Recognition of a YlxR domain-containing protein by a nanobody

The nanobody covers a surface of a YlxR domain-containing protein from Bacillota where an acidic loop and an exposed strand lie beside a helix rich in charged residues. All structures and binding effects described here are computed, not measured.

The target sequence is: MKKIPMRMCVVTRERYPKMELLRIVKTSDGIVVDKTGKVNGHGCYIKRDIEVLNKARKNKILNRIFECDIDESIYEEIEKNID

The starting nanobody is: EVQLVESGGGVVQPGGSLRLSCAASGFTFSDYSMYWYRQAAGIERELIAYIASGGATYYVDSVKGRFTISRDNSENTMYLQMNSLRAEDTGLYYCARARYPGLVIFPSASSFDHWGQGTLVTVSS

Here is the predicted structure of the unmutated complex.
Amino acid sequence: MKKIPMRMCVVTRERYPKMELLRIVKTSDGIVVDKTGKVNGHGCYIKRDIEVLNKARKNKILNRIFECDIDESIYEEIEKNID
Amino acid sequence: EVQLVESGGGVVQPGGSLRLSCAASGFTFSDYSMYWYRQAAGIERELIAYIASGGATYYVDSVKGRFTISRDNSENTMYLQMNSLRAEDTGLYYCARARYPGLVIFPSASSFDHWGQGTLVTVSS
């Protein structure tokens, strides 16, 4: 029996099936919107939901997690990857 | 066999406009963020703008409001529309591809392994 992986959304603090989440990774080269799940680095998950993303933007959650300033273009790119 | 070919450079007076193109081949263009860098004489290449695979854009402060980056994934081409050109915009303009799919934020120029040959923009009165 194949078990669906669950991950915690860093914004809602609730667990969701991995397919309902976007993985965001900080690497030495920059921030990656990781669709493969294979990018090495400091990663977190955000629910594929515009209101969740807007809360992350407002509360600077990604700034805290990645310990750096997060450019608006990164939030725009995450938004464009929400289904 | 990744290839990037810039075109559209030329000589223009201050206040003028130019449109640069970067034709790409040898990879799945739509999966990658693309970047414009410029290099003035005696200076290392500097980032001007990027457009992420999903379409989000970034501009350095010195070109905001004057330059517009865009892409046409069906033509495997990225563009840079440059308006209100200034003498400080003179330089060799390069396009570059992100090292791997999904990379959004700009790395230093040393992090790129695929560059075009450049197209020269000269802004002079």

Residues are numbered sequentially along each chain, not by an antibody scheme. The binder's CDR2 faces the target helix around S73 and E77, while CDR3 follows the loop and strand from target T27 to V33. Every mutation is in the binder, and each design is compared with the baseline, the best design up to that point.

The first design is G102Y/I105H. G102 forms a backbone hydrogen bond with target V33, and I105 rests against target G30 and I31. The pair is predicted to strengthen binding and becomes the baseline. Y102 keeps the backbone bond and adds contact with target K35, while H105 only grazes the surface. A ring lying against lysine is a plausible gain, although this design cannot separate the two mutations.

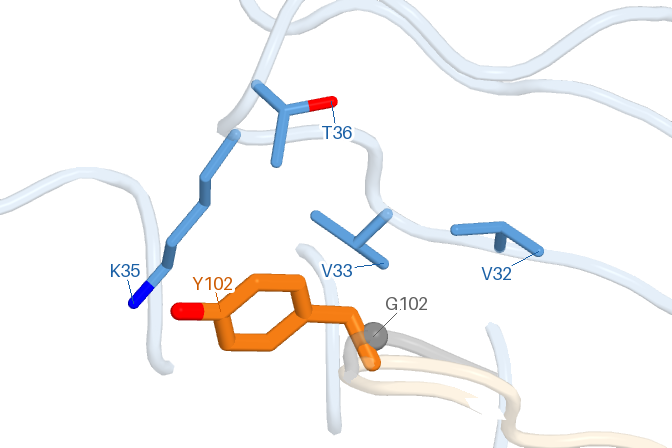
G102Y beside target V33 and K35, with the old side chain in gray, the new one in orange and target residues in blue. Dashes in these pictures mark polar contacts in a single prediction; a bond that most other predictions lack is treated as absent in the text.

Y50N/G54S changes a tyrosine that touches and hydrogen-bonds to target S73, and a glycine whose backbone bonds to target E77. It renders the nanobody far less potent in predicted binding. No reliable bound arrangement emerges, so the cause is uncertain, but losing the ring at 50 may leave CDR2 poorly supported.

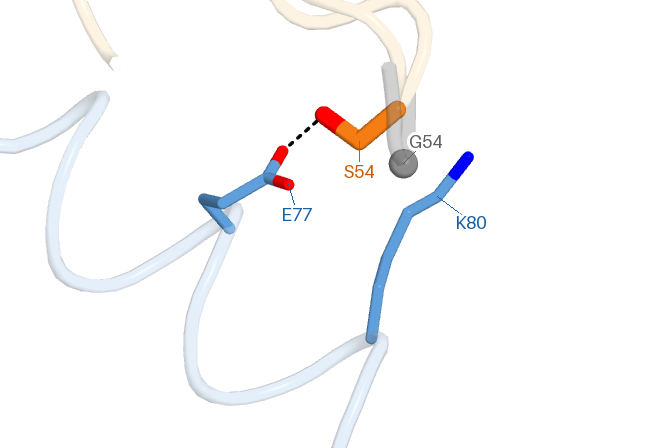
G54S beside target E77 and K80.

G54D/S111G alters the same glycine at target E77, along with a serine that brushes target D29. This variant is expected to bind much more weakly than the baseline. Its contacts cannot be assigned with confidence, though repulsion between the new aspartate and target E77 is a likely contributor.

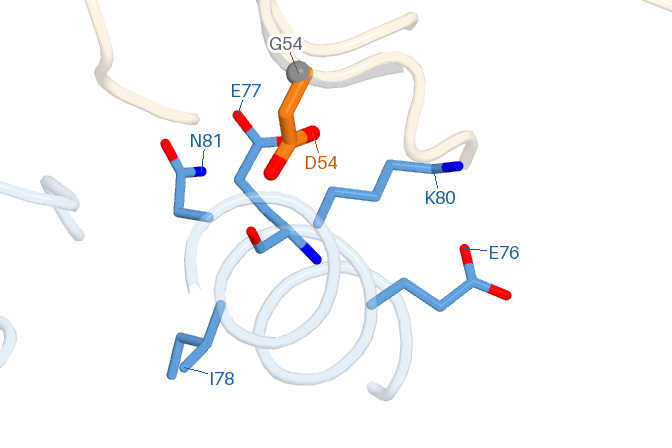
G54D laid onto the baseline pose, near target E76, E77 and K80.

L103V/V104Y changes the middle of CDR3. L103 covers target D29, G30 and V32, while V104 pairs its backbone with target I31 and touches target I74 and E77. The combination makes for a much worse predicted binder, with no dependable placement on the target. The shorter residue at 103 may lose contact, the larger one at 104 may crowd the helix, or both.

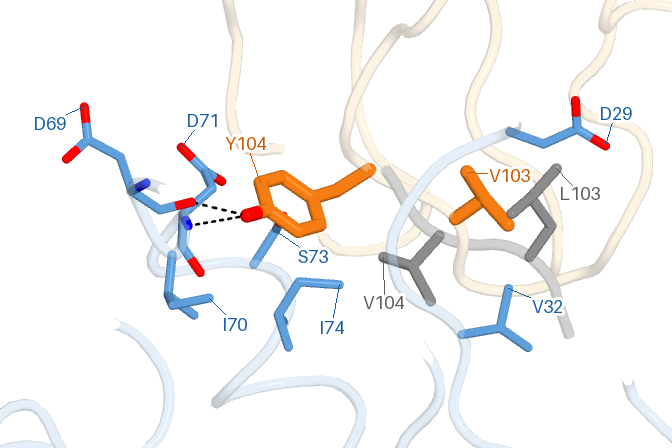
L103V and V104Y among target D29, V32, S73 and I74.

Y50F removes the hydroxyl that bonds to target S73. It strengthens computed binding and is carried forward. F50 still lies against S73, which suggests that the ring is the useful part. A partly buried hydroxyl can cost more in lost hydration than its hydrogen bond repays.

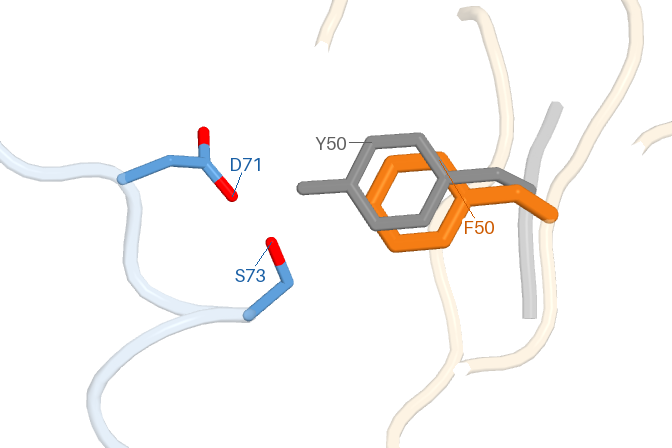
Y50F beside target D71 and S73.

A52R replaces a methyl group in contact with target E77 with a long, positive side chain. It is expected to render the nanobody a far less potent binder. The complex cannot be modelled with confidence, and there is probably too little room for arginine, despite its complementary charge.

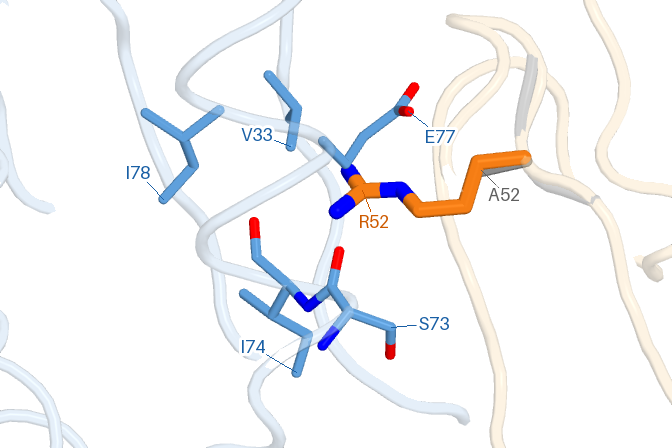
A52R laid onto the baseline pose, near target S73, I74 and E77.

G54Y/F106L changes the glycine bonded to target E77 and a phenylalanine resting on target D71 and I74. The variant is predicted to show much weaker binding than the baseline, and its position on the target is unresolved. Tyrosine may be too bulky for the CDR2 turn, although the loss of the ring at 106 could also contribute.

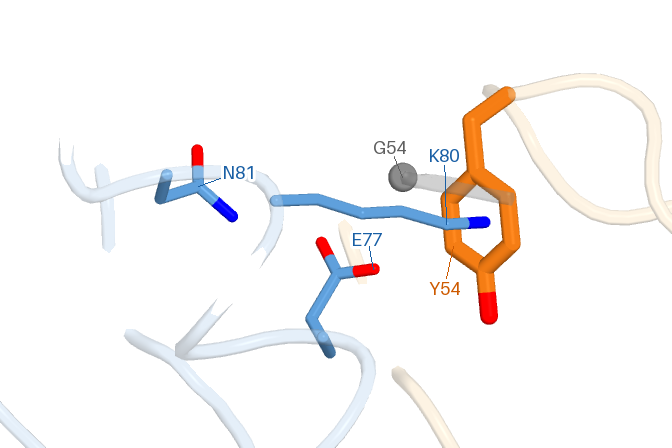
G54Y beside target E77, K80 and N81.

H105I restores the starting isoleucine. In the current baseline, H105 touches target D29 and hydrogen-bonds to its backbone. The reversal makes for a much worse binder in the prediction. I105 only skims target D29 and G30, and binder Y100 also loses a hydrogen bond to D29. Histidine thus appears to support polar contacts around this loop that a hydrocarbon cannot.

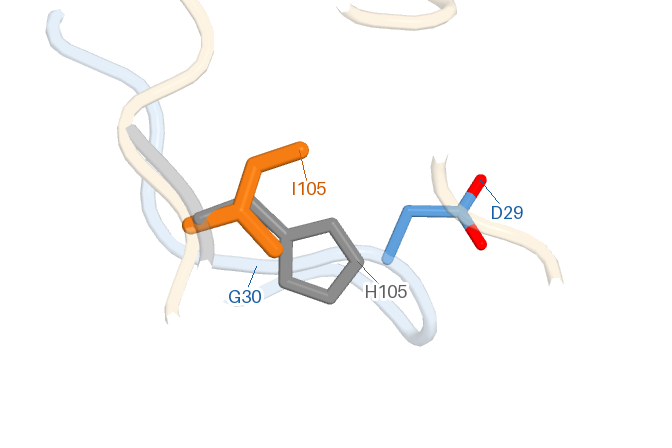
H105I beside target D29 and G30.

V104H replaces the valine that pairs with target I31 and lies against target I74 and E77. It greatly weakens modelled binding. H104 retains those contacts, but the backbones of binder G55 and A56 lose their bonds to target E77, and binder Y100 loses its bond to target D29. The larger, polar ring seems to fit only at the expense of other parts of the interface.

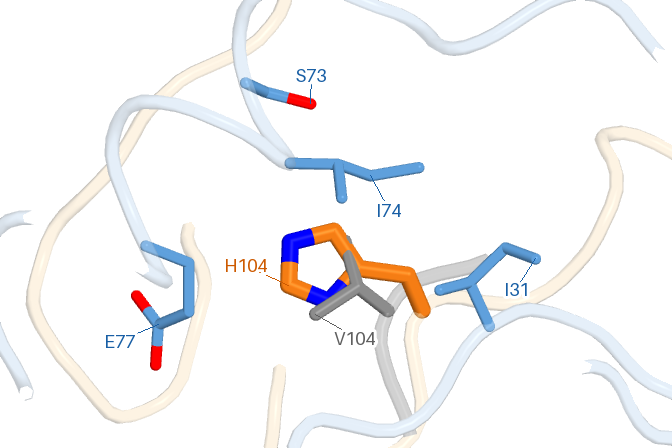
V104H among target I31, I74 and E77.

L103E puts a carboxylate in place of the leucine covering target D29, G30 and V32. In the calculation, it renders the nanobody far less potent at binding. No trustworthy complex results, plausibly because glutamate gives up a nonpolar contact and brings negative charge close to D29.

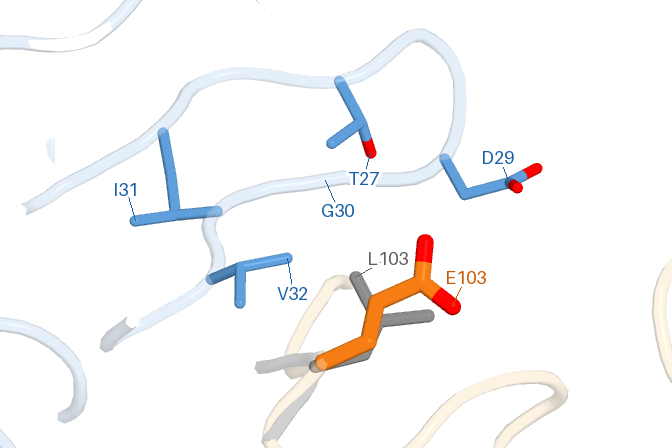
L103E laid onto the baseline pose, near target D29, G30 and V32.

Y102F/F106N changes the tyrosine at target V33 and K35 and the phenylalanine on target D71 and I74. This variant is predicted to show weaker binding than the baseline. F102 preserves the tyrosine's contacts, whereas N106 finds no lasting partner. That points toward position 106, without excluding a role for the hydroxyl at 102.

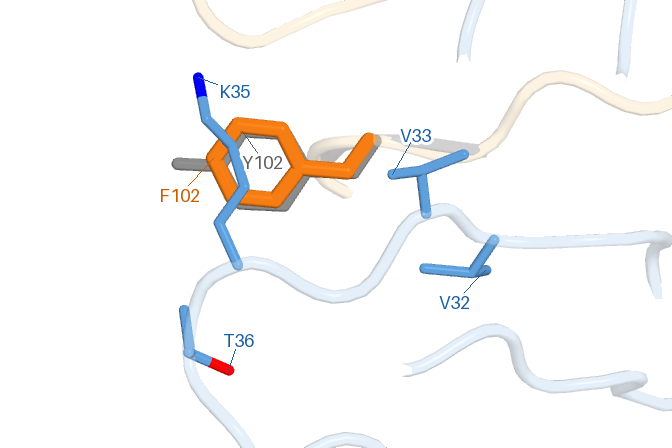
Y102F beside target V33 and K35.

G54A adds a methyl group to the residue whose backbone bonds to target E77. It makes for a better predicted binder and joins the baseline. A54 keeps the bond and now touches target E77 and K80, while binder S53 gains a backbone bond to E77. Alanine probably fills a small space and steadies the turn around the glutamate.

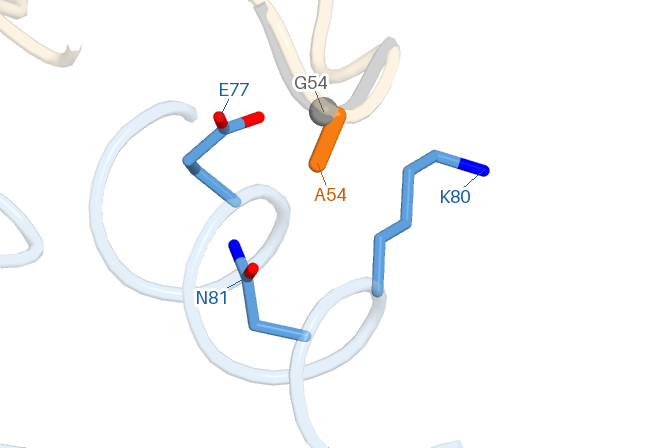
G54A beside target E77, K80 and N81.

Y102G/H105I returns two positions to their starting residues, removing the ring on target K35 and the histidine bonded to the backbone of target D29. The pair weakens predicted binding. G102 still pairs with target V33, but I105 makes only glancing contact and binder Y100 lets go of D29. Binder F106 gains contact with target G30 and I31, which may explain why the loss is milder than for H105I alone, although the baselines also differ.

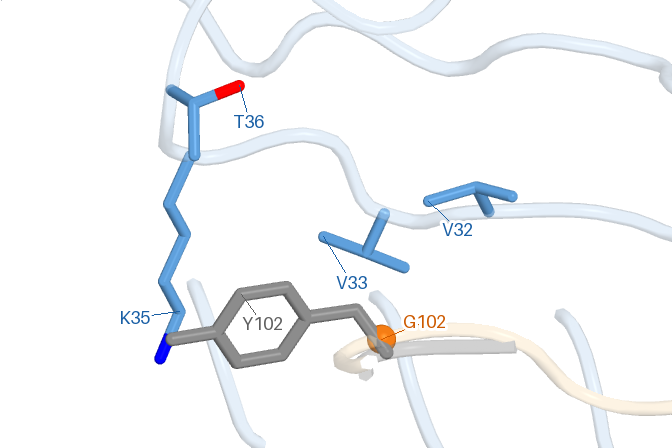
Y102G beside target V33 and K35.

A54P replaces the alanine that touches target E77 and K80 and bonds to E77 through its backbone. It is computed to render the nanobody a far less potent binder, and no bound geometry can be trusted. Proline lacks an amide hydrogen and restricts the backbone, so it probably disrupts the turn's hold on E77.

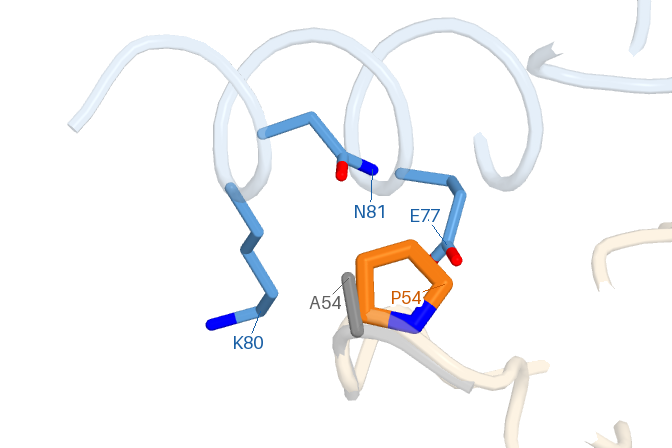
A54P laid onto the baseline pose, near target E77, K80 and N81.

Y102S exchanges the ring lying on target K35 for a small polar group. The variant is expected to bind much more weakly than the baseline. The backbone bond to target V33 survives, but the K35 contact disappears, as do the bonds from binder Y100 to target T27 and D29 and from the binder S53 backbone to target E77. The ring may help seat the wider interface, though the contacts do not fully explain why the design with glycine here suffers less.

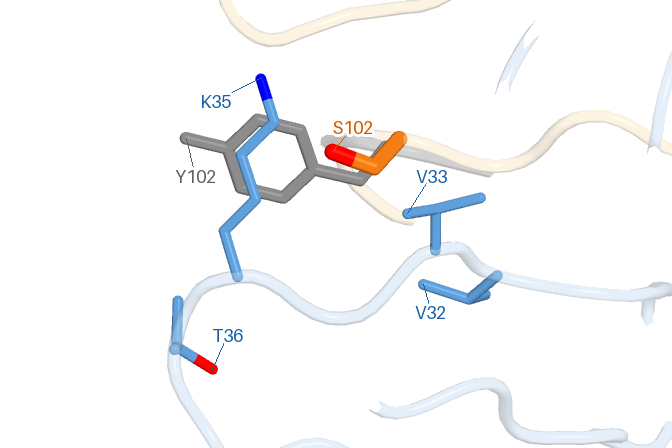
Y102S beside target V33 and K35.

F106H changes a phenylalanine that, in this baseline, rests on target D71. It makes for an essentially unchanged binder in the prediction, and the baseline keeps F106. H106 leaves D71 and only brushes target D29, so that contact with D71 appears dispensable.

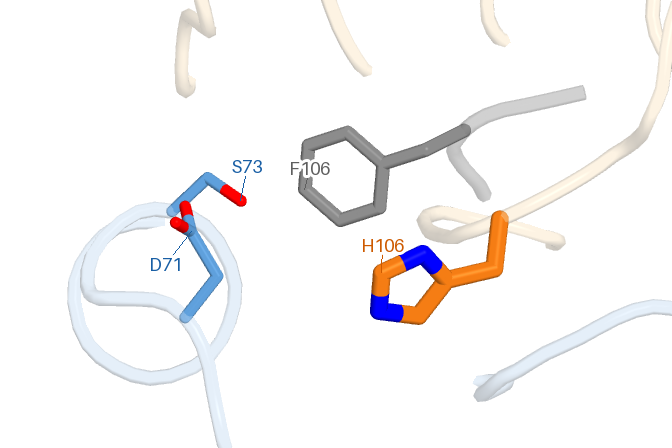
F106H with target D71 and S73.

R99L removes an arginine that forms a salt bridge with target D29. It is predicted to strengthen binding and enters the baseline. L99 lies against D29, while binder F106 gains contact with target K26 and D29 and a backbone bond to D29. An exposed salt bridge is often worth little in water, and giving this one up may let CDR3 settle closer to the loop.

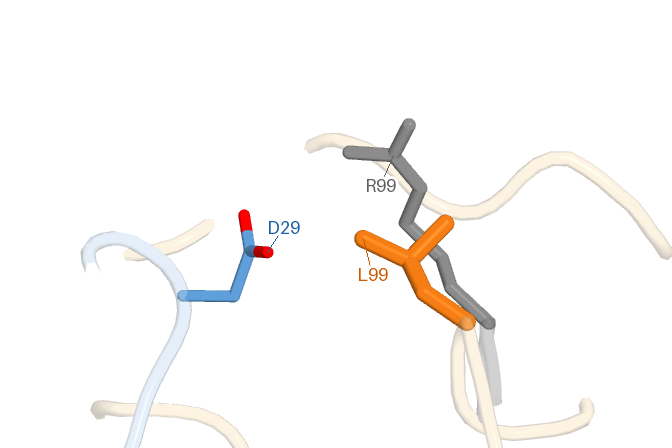
R99L beside target D29.

Y58K/Y100E replaces two tyrosines: Y58 rests on target D71, and Y100 hydrogen-bonds to target T27 and D29. The pair renders the nanobody far less potent in modelled binding. K58 forms a salt bridge with D71, but E100 places its negative charge near D29. Binder V104 and H105 gain contacts, while binder S53, L99 and F106 lose some. Repulsion and lost hydrogen bonds at 100 are the likeliest cause, though neither mutation is examined alone.

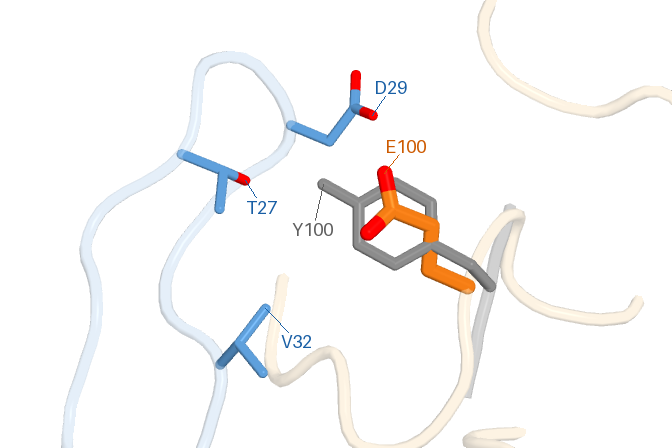
Y100E among target T27, D29 and V32.

The best design of the series carries Y50F/G54A/R99L/G102Y/I105H. It is predicted to bind far better than the starting nanobody, and its interface is modelled with confidence.

Its sequence is: EVQLVESGGGVVQPGGSLRLSCAASGFTFSDYSMYWYRQAAGIERELIAFIASAGATYYVDSVKGRFTISRDNSENTMYLQMNSLRAEDTGLYYCARALYPYLVHFPSASSFDHWGQGTLVTVSS

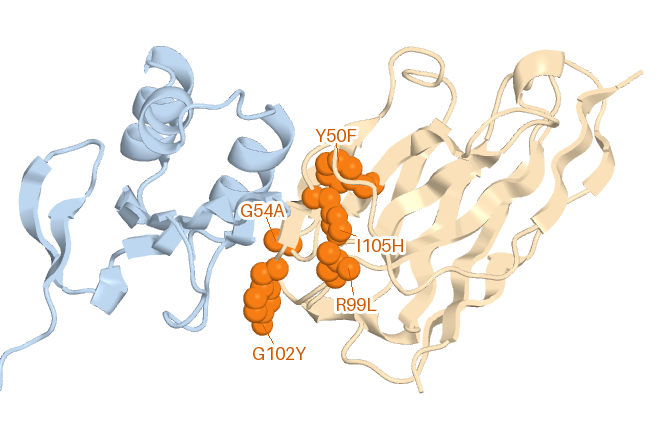
The whole final complex, with the target in pale blue, the binder in pale orange and side chains that differ from the start as orange spheres.

At the target helix, the predictions favor a compact CDR2 turn, with binder residues 53 to 56 hydrogen-bonding to target E77. Alanine suits positions 52 and 54, and phenylalanine at 50 suits target S73. Arginine at 52 and proline at 54 are strongly disfavored. Serine, aspartate and tyrosine at 54 also appear in poorly ranked designs, but always with a second mutation.

Along the target strand, the predictions favor backbone pairing from binder positions 102 and 104, with an aromatic ring at 102 against target K35, leucine at 103 over target V32, and a compact valine at 104 against target I74. Small residues at 102 and rings at 104 are best avoided.

Around target D29, they favor close fit and hydrogen bonds over a salt bridge: leucine at binder position 99, tyrosine at 100 and histidine rather than isoleucine at 105, although the histidine's direct contact varies between models and is not evident in the best design. Binder F106 lies along this loop in that design, and histidine is tolerated there in an earlier baseline. Across the interface, the predictions argue against placing acidic side chains near target D29 or E77.